Design review of a minibinder against a bacterial integrase

The target was the catalytic region of a bacterial integrase.

Target sequence: MESGAPGELLSADTFFVDTLKRGGKVYLHAVVDTFGSYAFGFLHVSKQPEAAVAVLHNDVLPFYRALDLPVKAVLTDNGREFCGTEKHPYELYLDLNAIEHRRTKVRTPKTNGFVERFNGTVLEEFFRVKMRETFYETVEALQADLDAWLFHYNTERPHMGYRNMGRRPIETVMSFVSQEG

Starting binder sequence: NVEDFTGEIMDLFIRVNGGPSPPEIAEDIAEAKSLIERVENDPDITPDERKRLLKTLYEILEELEKNQ

In silico complex, binder last:
Amino acid sequence: MESGAPGELLSADTFFVDTLKRGGKVYLHAVVDTFGSYAFGFLHVSKQPEAAVAVLHNDVLPFYRALDLPVKAVLTDNGREFCGTEKHPYELYLDLNAIEHRRTKVRTPKTNGFVERFNGTVLEEFFRVKMRETFYETVEALQADLDAWLFHYNTERPHMGYRNMGRRPIETVMSFVSQEG
Amino acid sequence: NVEDFTGEIMDLFIRVNGGPSPPEIAEDIAEAKSLIERVENDPDITPDERKRLLKTLYEILEELEKNQ
């Protein structure tokens, strides 16, 4: 799955992180831009649709609005947090914002490779390192450290993959924005 | 603006789907009606945005009034 511009196609997934002693199970609600790998991550104790909506509403759409870029489509698997009911909150949220909901084919979810690669990276470089070093009592404390790591991921970490060619994700986004201006 | 309305609509939708009690139903009806008036009169949203927001709000209101 490729896109020609930032915001044209985002990839979203929910990833089980770990169980916190006082917080219970914690999930990462990840969203990755398929143009330049810019990533968003929101930790929550729930896989419910409202948590998946929250990352879009509070983090994702404001970022693109500040750049005057439309969010056109979001790709997900067929998980219950994204679809499955007639009055599904995630589907409603996308519809209210005129965003196309694309879903992976049944029984072939591997086409969502951008978010899968991000989930692997954040697990290996952040969660496995930080949770060995630090005892986290609350999701909020873990989120604060994740936000710092996401800042480094997006602004300081070079990416050698598709389209980035050694740039940081924010550099690839901003290079497109400059060319459009 | 549309993002603020969308957030308020989603909060109401999720709360209503949780099965509110009779006193909460009256408050939710009042909130839905207030949002409808605000969306109808907001000069900063487009006609397409207004149409999408109102469609959802009237569906929520209809559901609430069935349960009143």

All structures and binding outcomes here are computational predictions, and none was measured in an assay.

Mutant 1. Changing arginine 52 to glutamine and leucine 53 to isoleucine, in the binder's third helix, was flagged as a possible affinity loss against the starting design, the initial reference. Arg52 had hydrogen-bonded to the backbone of target Leu96 and rested against target Ala98, while Leu53 only grazed Leu96. The mutant could not be placed reliably, and the two mutations could not be judged separately.

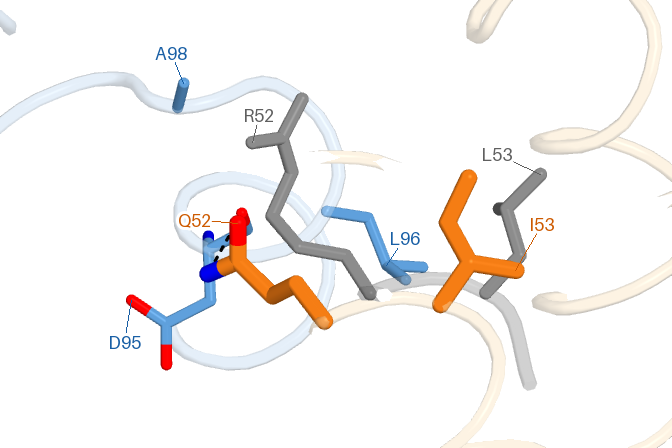
Arginine 52 to glutamine and leucine 53 to isoleucine beside target Asp95, Leu96 and Ala98, with old side chains gray, new ones orange and target residues blue. These views use one predicted model apiece and draw its polar contacts as dashes; the description keeps to bonds found in a majority of the models.

Mutant 2. The glycine 7 to aspartate change, in the first helix, was predicted to hurt binding. Gly7 had lightly touched target His57, and the mutant had no dependable bound position. A charged side chain may have been hard to accommodate where there had been none.

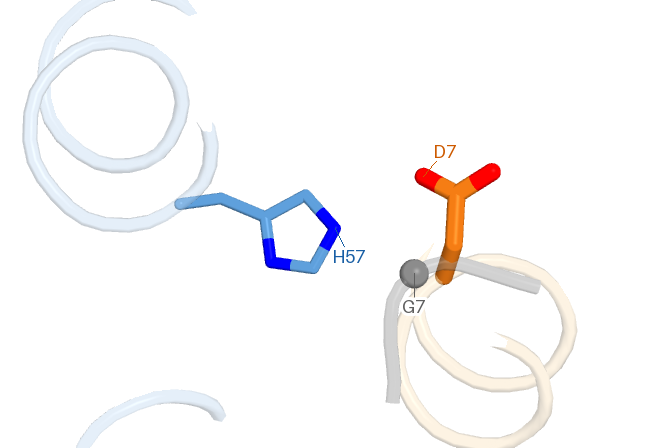
Glycine 7 to aspartate near target His57.

Mutant 3. Once threonine 6 was changed to histidine, the modelled interaction was undermined. Thr6, in the first helix, had sat against target Tyr93 and Leu96. No reliable complex emerged, perhaps because a rigid, polar ring suited this hydrophobic surface poorly.

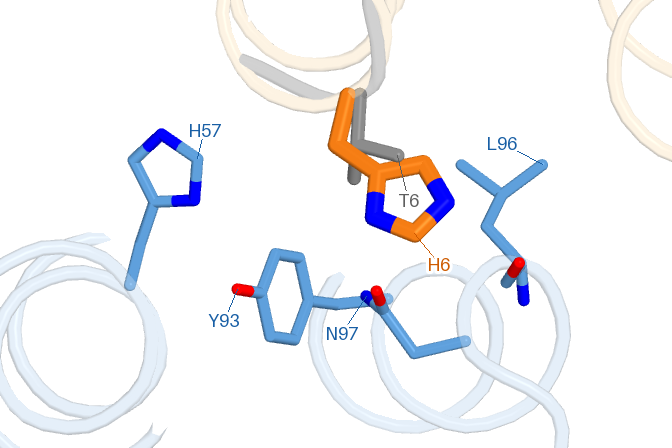
Threonine 6 to histidine, overlaid on the reference pose, with target His57, Tyr93, Leu96 and Asn97.

Mutant 4. Phenylalanine 13 to tyrosine with arginine 52 to glutamine was flagged as a possible affinity loss. Phe13, in the first helix, had covered target Lys87, Pro89 and Leu92, and the mutant's placement was uncertain. Glutamine 52 was shared with mutant 1, which cast suspicion on it without clearing the tyrosine.

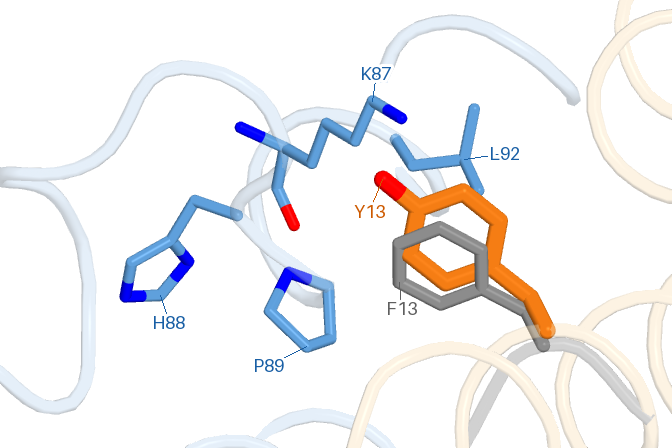
Phenylalanine 13 to tyrosine, overlaid on the reference pose, with target Lys87, His88, Pro89 and Leu92.

Mutant 5. Changing phenylalanine 13 to leucine and isoleucine 14 to serine was predicted to be roughly neutral for binding, and the reference stood. Leu13 only brushed target Leu92, Ser14 gave up the isoleucine's contact with target Glu50, and Arg52 lost its backbone hydrogen bond. A new hydrogen bond from binder Asn1 to target Arg65 may have offset these losses.

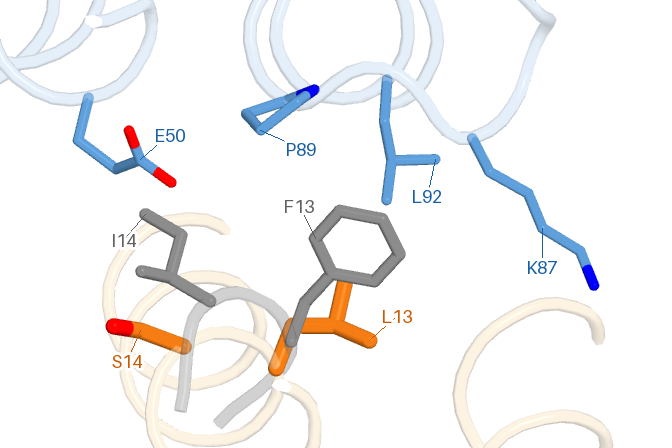
Phenylalanine 13 to leucine and isoleucine 14 to serine, with target Glu50, Lys87, Pro89 and Leu92.

Mutant 6. With phenylalanine 13 changed to lysine and threonine 56 to alanine, the predicted interaction was about preserved, and neither mutation was kept. Lys13 lost target Pro89 but lay along Lys87 and Leu92 and hydrogen-bonded to the Lys87 backbone, its long aliphatic stem apparently replacing part of the ring. In the third helix, Ala56 retained target Leu96 but no longer reached Leu92. Binder Ile9 and Met10 picked up target Leu96 and Val53, respectively.

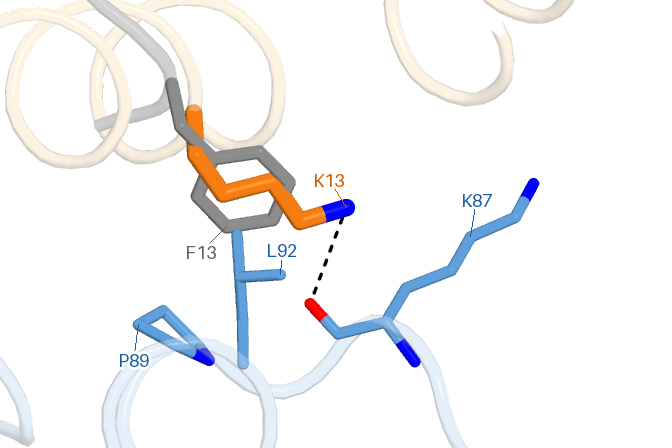
Phenylalanine 13 to lysine beside target Lys87, Pro89 and Leu92.

Mutant 7. Asparagine 1 to glycine with leucine 53 to tryptophan was flagged as a possible large affinity gain, and this mutant became the reference. Where Leu53 had scarcely reached target Leu96, Trp53 lay against it and hydrogen-bonded to its backbone. An indole offers both a broad hydrophobic face and a hydrogen-bond donor, making it the likelier cause, though it was not tested alone. Binder position 1 made no lasting contact before or after. Elsewhere, binder Asp4 gained a hydrogen bond to target His57, Ile9 met Leu96, and Glu3 lost its salt bridge to target Arg65.

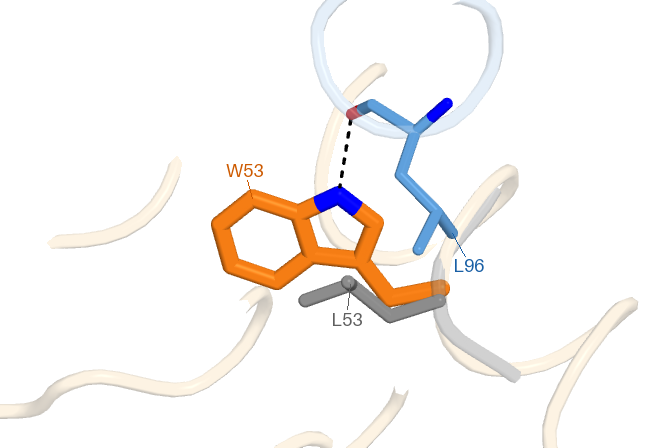
Leucine 53 to tryptophan beside target Leu96.

Mutant 8. The arginine 52 to glutamate change was predicted to hurt binding severely. In the new reference, Arg52 hydrogen-bonded to the backbones of target Asp95 and Leu96 and contacted Ala98. The mutant had no credible bound arrangement. Glutamate cannot donate those bonds, and its charge would be expected to repel Asp95.

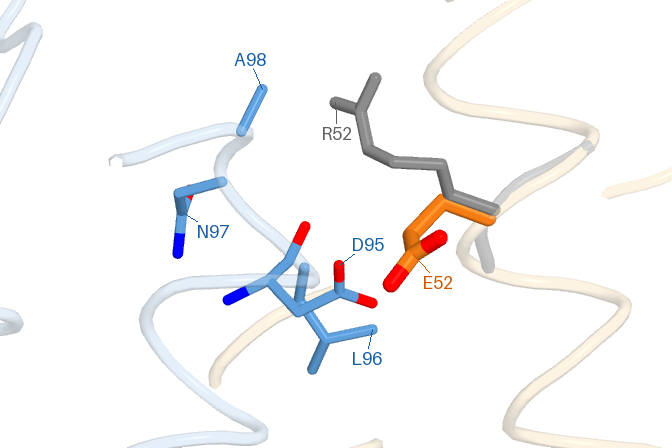
Arginine 52 to glutamate, overlaid on the reference pose, with target Asp95, Leu96, Asn97 and Ala98.

Mutant 9. Once threonine 6 was changed to isoleucine, the modelled interaction was strengthened, and the mutation joined Gly1 and Trp53 in the reference. Thr6 had by then only skimmed target His57, Tyr93, Leu96 and Asn97, whereas Ile6 settled against the last three. Together with the histidine result, this suggested a preference for a branched, nonpolar side chain. Binder Arg52 exchanged its Leu96 backbone bond for packing against that residue and a salt bridge to target Asp95. Binder Glu63 formed another salt bridge with target Lys87.

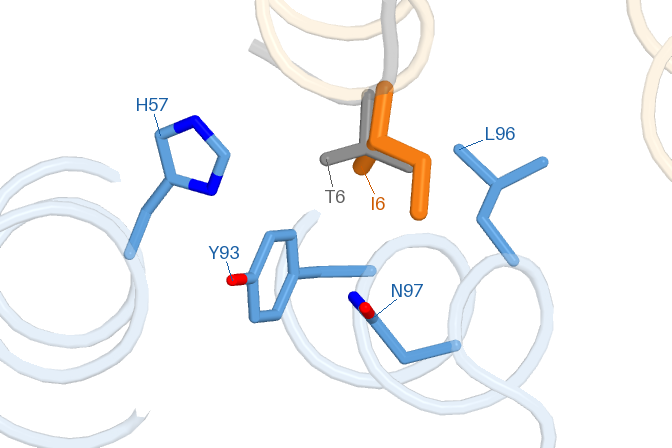
Threonine 6 to isoleucine among target His57, Tyr93, Leu96 and Asn97.

Mutant 10. Methionine 10 to valine with phenylalanine 13 to valine was flagged as a possible large affinity loss. Met10, in the first helix, had spanned target Pro89, Leu92, Tyr93 and Leu96, but Val10 reached only Tyr93. Val13 kept only Leu92. The shorter side chains probably left the hydrophobic patch underfilled, although binder Ile14 gained contact with Pro89. Binder Glu59 also came close to the like-charged target Glu86.

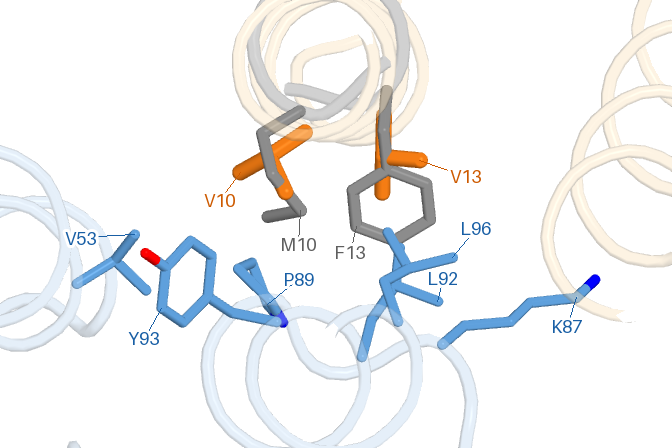
Methionine 10 to valine and phenylalanine 13 to valine, with target Lys87, Pro89, Leu92, Tyr93 and Leu96.

Mutant 11. Changing asparagine 17 to aspartate and threonine 56 to asparagine was predicted to hurt binding. Binder position 17 remained in marginal contact with target Lys87. Asn56 kept the threonine's contacts with target Leu92 and Leu96 and added a hydrogen bond to Asp95, but binder Arg52 lost its salt bridge to that aspartate. Binder Glu59 replaced Glu63 as the partner of Lys87. The new hydrogen bond may have come at Arg52's expense, though neither mutation was isolated.

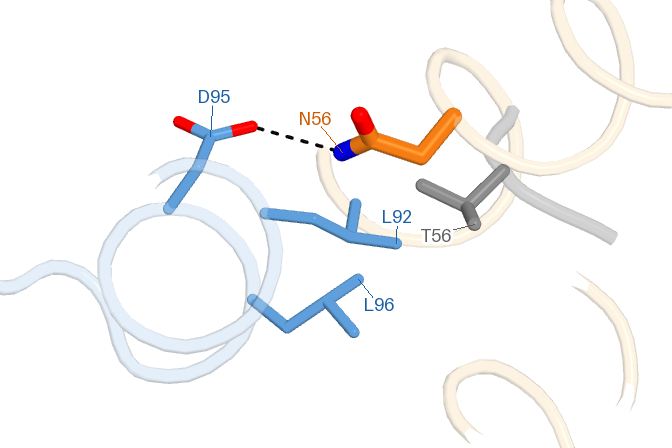
Threonine 56 to asparagine beside target Leu92, Asp95 and Leu96.

Mutant 12. Once alanine 26 was changed to proline and tryptophan 53 to leucine, the predicted interaction was badly undermined. No trustworthy complex was obtained. The reversion removed the indole that had engaged target Leu96, consistent with mutant 7. However, although Ala26 had no stable target contact, proline could have disturbed the binder's second helix.

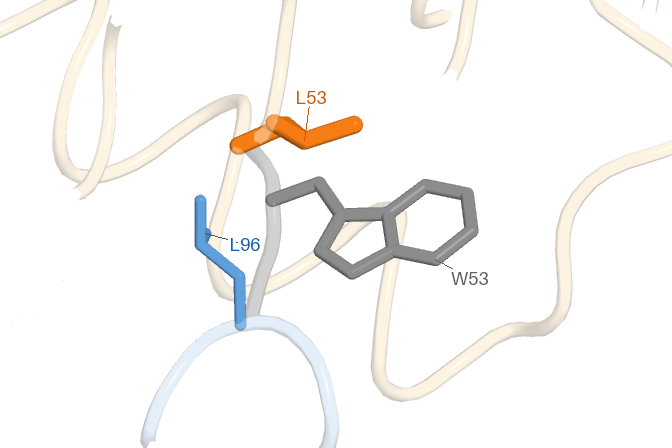
Tryptophan 53 to leucine, overlaid on the reference pose, beside target Leu96.

Mutant 13. Methionine 10 to valine alone was flagged as a possible affinity loss. Val10 again held only target Tyr93, and new contacts from binder Phe13 to target His88 and from Ile14 to Pro89 did not make up the difference. Methionine's reach therefore seemed to matter. The loss was smaller than in mutant 10, suggesting that valine 13 had added a cost there.

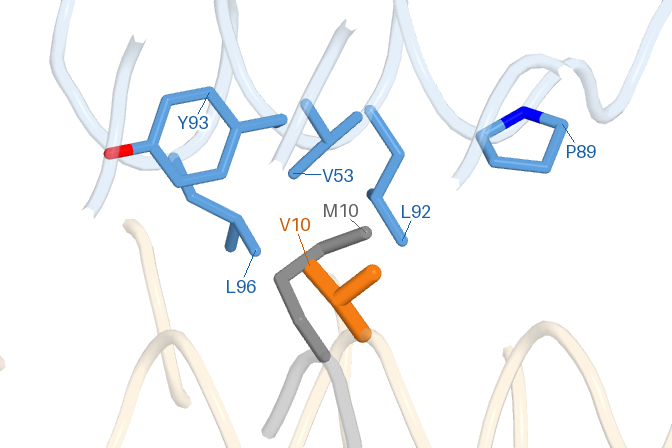
Methionine 10 to valine with target Val53, Pro89, Leu92, Tyr93 and Leu96.

Mutant 14. Changing isoleucine 9 to tyrosine and arginine 52 to phenylalanine was predicted to hurt binding severely. Both original residues had leaned on target Leu96, and the mutant could not be positioned with confidence. Phenylalanine could not replace the salt bridge to target Asp95, and two new rings may have crowded Leu96.

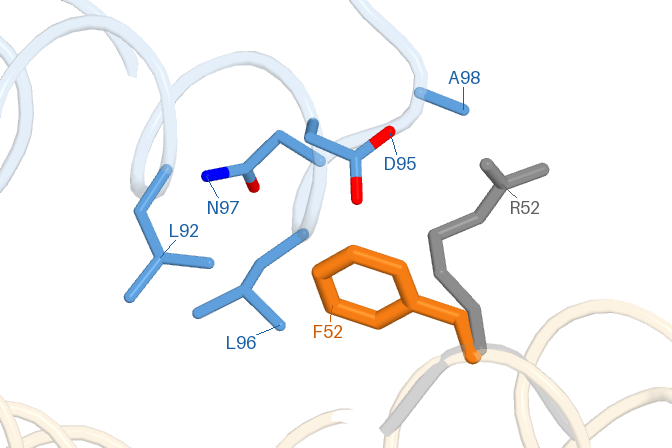
Arginine 52 to phenylalanine, overlaid on the reference pose, with target Leu92, Asp95, Leu96 and Ala98.

Mutant 15. With phenylalanine 13 changed to leucine and arginine 52 to histidine, the modelled interaction was strongly undermined. Leu13 retained only target Leu92. His52 touched target Leu96 and hydrogen-bonded to the Asp95 backbone, but lost the salt bridge and the Ala98 contact. Binder Asn17 gained target Lys87, while Ile14, Thr56 and Glu63 lost Glu50, Leu92 and Lys87, respectively. Leucine 13 had been tolerated in mutant 5, pointing toward histidine as the main cost, though the backgrounds differed.

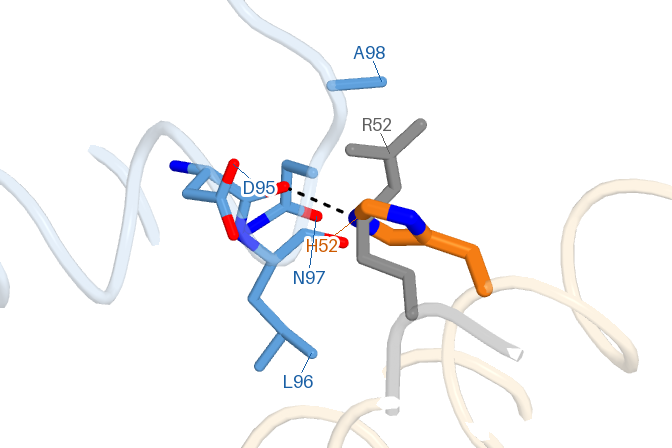
Arginine 52 to histidine beside target Asp95, Leu96, Asn97 and Ala98.

Mutant 16. Methionine 10 to glutamate was flagged as a possible large affinity loss. The binder shifted, and Glu10 left target Pro89, Leu92 and Leu96 to lie against His57 and Tyr93, with a salt bridge to Arg65 and hydrogen bonds to Tyr93 and Asn97. Binder Asp4, Ile6 and Phe13 lost target His57, Tyr93 and Lys87, respectively, while other contacts formed. The new polar bonds apparently could not repay the loss of the hydrophobic anchor.

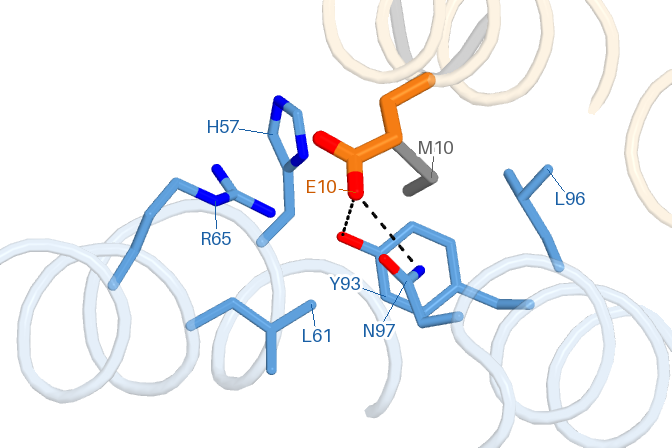
Methionine 10 to glutamate, with the old binder overlaid on the new pose, among target His57, Arg65, Tyr93, Leu96 and Asn97.

Mutant 17. Changing glycine 7 to aspartate and glutamate 63 to aspartate was predicted to hurt binding severely. Asp7 hydrogen-bonded to target His57, while binder Asp4 lost its own bond to that residue. Asp63, in the third helix, kept the salt bridge to target Lys87, and binder Glu3 regained target Arg65. These contacts did not explain so large a loss, although aspartate 7 had also been unfavorable in mutant 2.

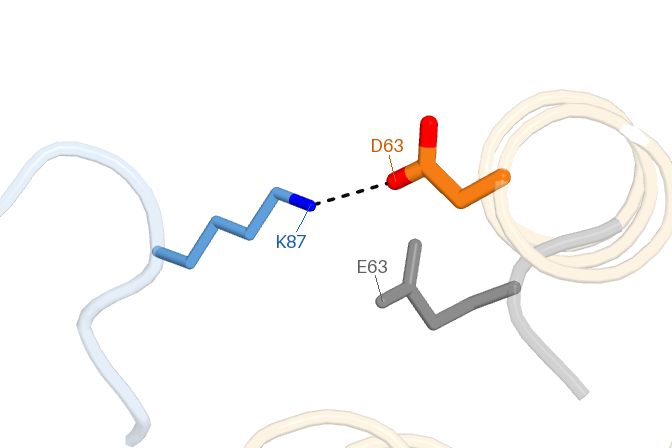
Glutamate 63 to aspartate beside target Lys87.

The best design was mutant 9, carrying asparagine 1 to glycine, threonine 6 to isoleucine and leucine 53 to tryptophan. It was predicted to bind far better than the starting design, with a confidently modelled interface.

Final binder sequence: GVEDFIGEIMDLFIRVNGGPSPPEIAEDIAEAKSLIERVENDPDITPDERKRWLKTLYEILEELEKNQ

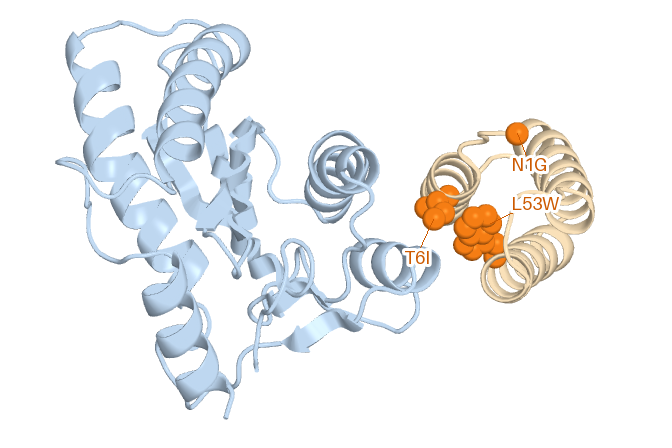
The final complex, with the target pale blue, the binder pale orange and side chains that differ from the start shown as orange spheres.

The predictions favored hydrophobic coverage of target Pro89, Leu92, Tyr93 and Leu96. On the binder, that meant a long nonpolar Met10, a branched Ile6, and Trp53 against the side chain and backbone of Leu96, supported by Ile9 and Thr56. Phe13 covered one edge, where leucine and lysine were tolerated in some combinations. Around this core, the predictions favored Arg52, whose length and positive charge suited target Asp95; every mutant that replaced it fared worse. Binder Asp4 and Glu63 paired with target His57 and Lys87, though their individual value was not established.

The predictions disfavored valine or glutamate at binder position 10, histidine at 6, aspartate at 7 and, especially, an acid at 52. Added polar bonds did not rescue mutants that gave up core packing or the arginine's salt bridge.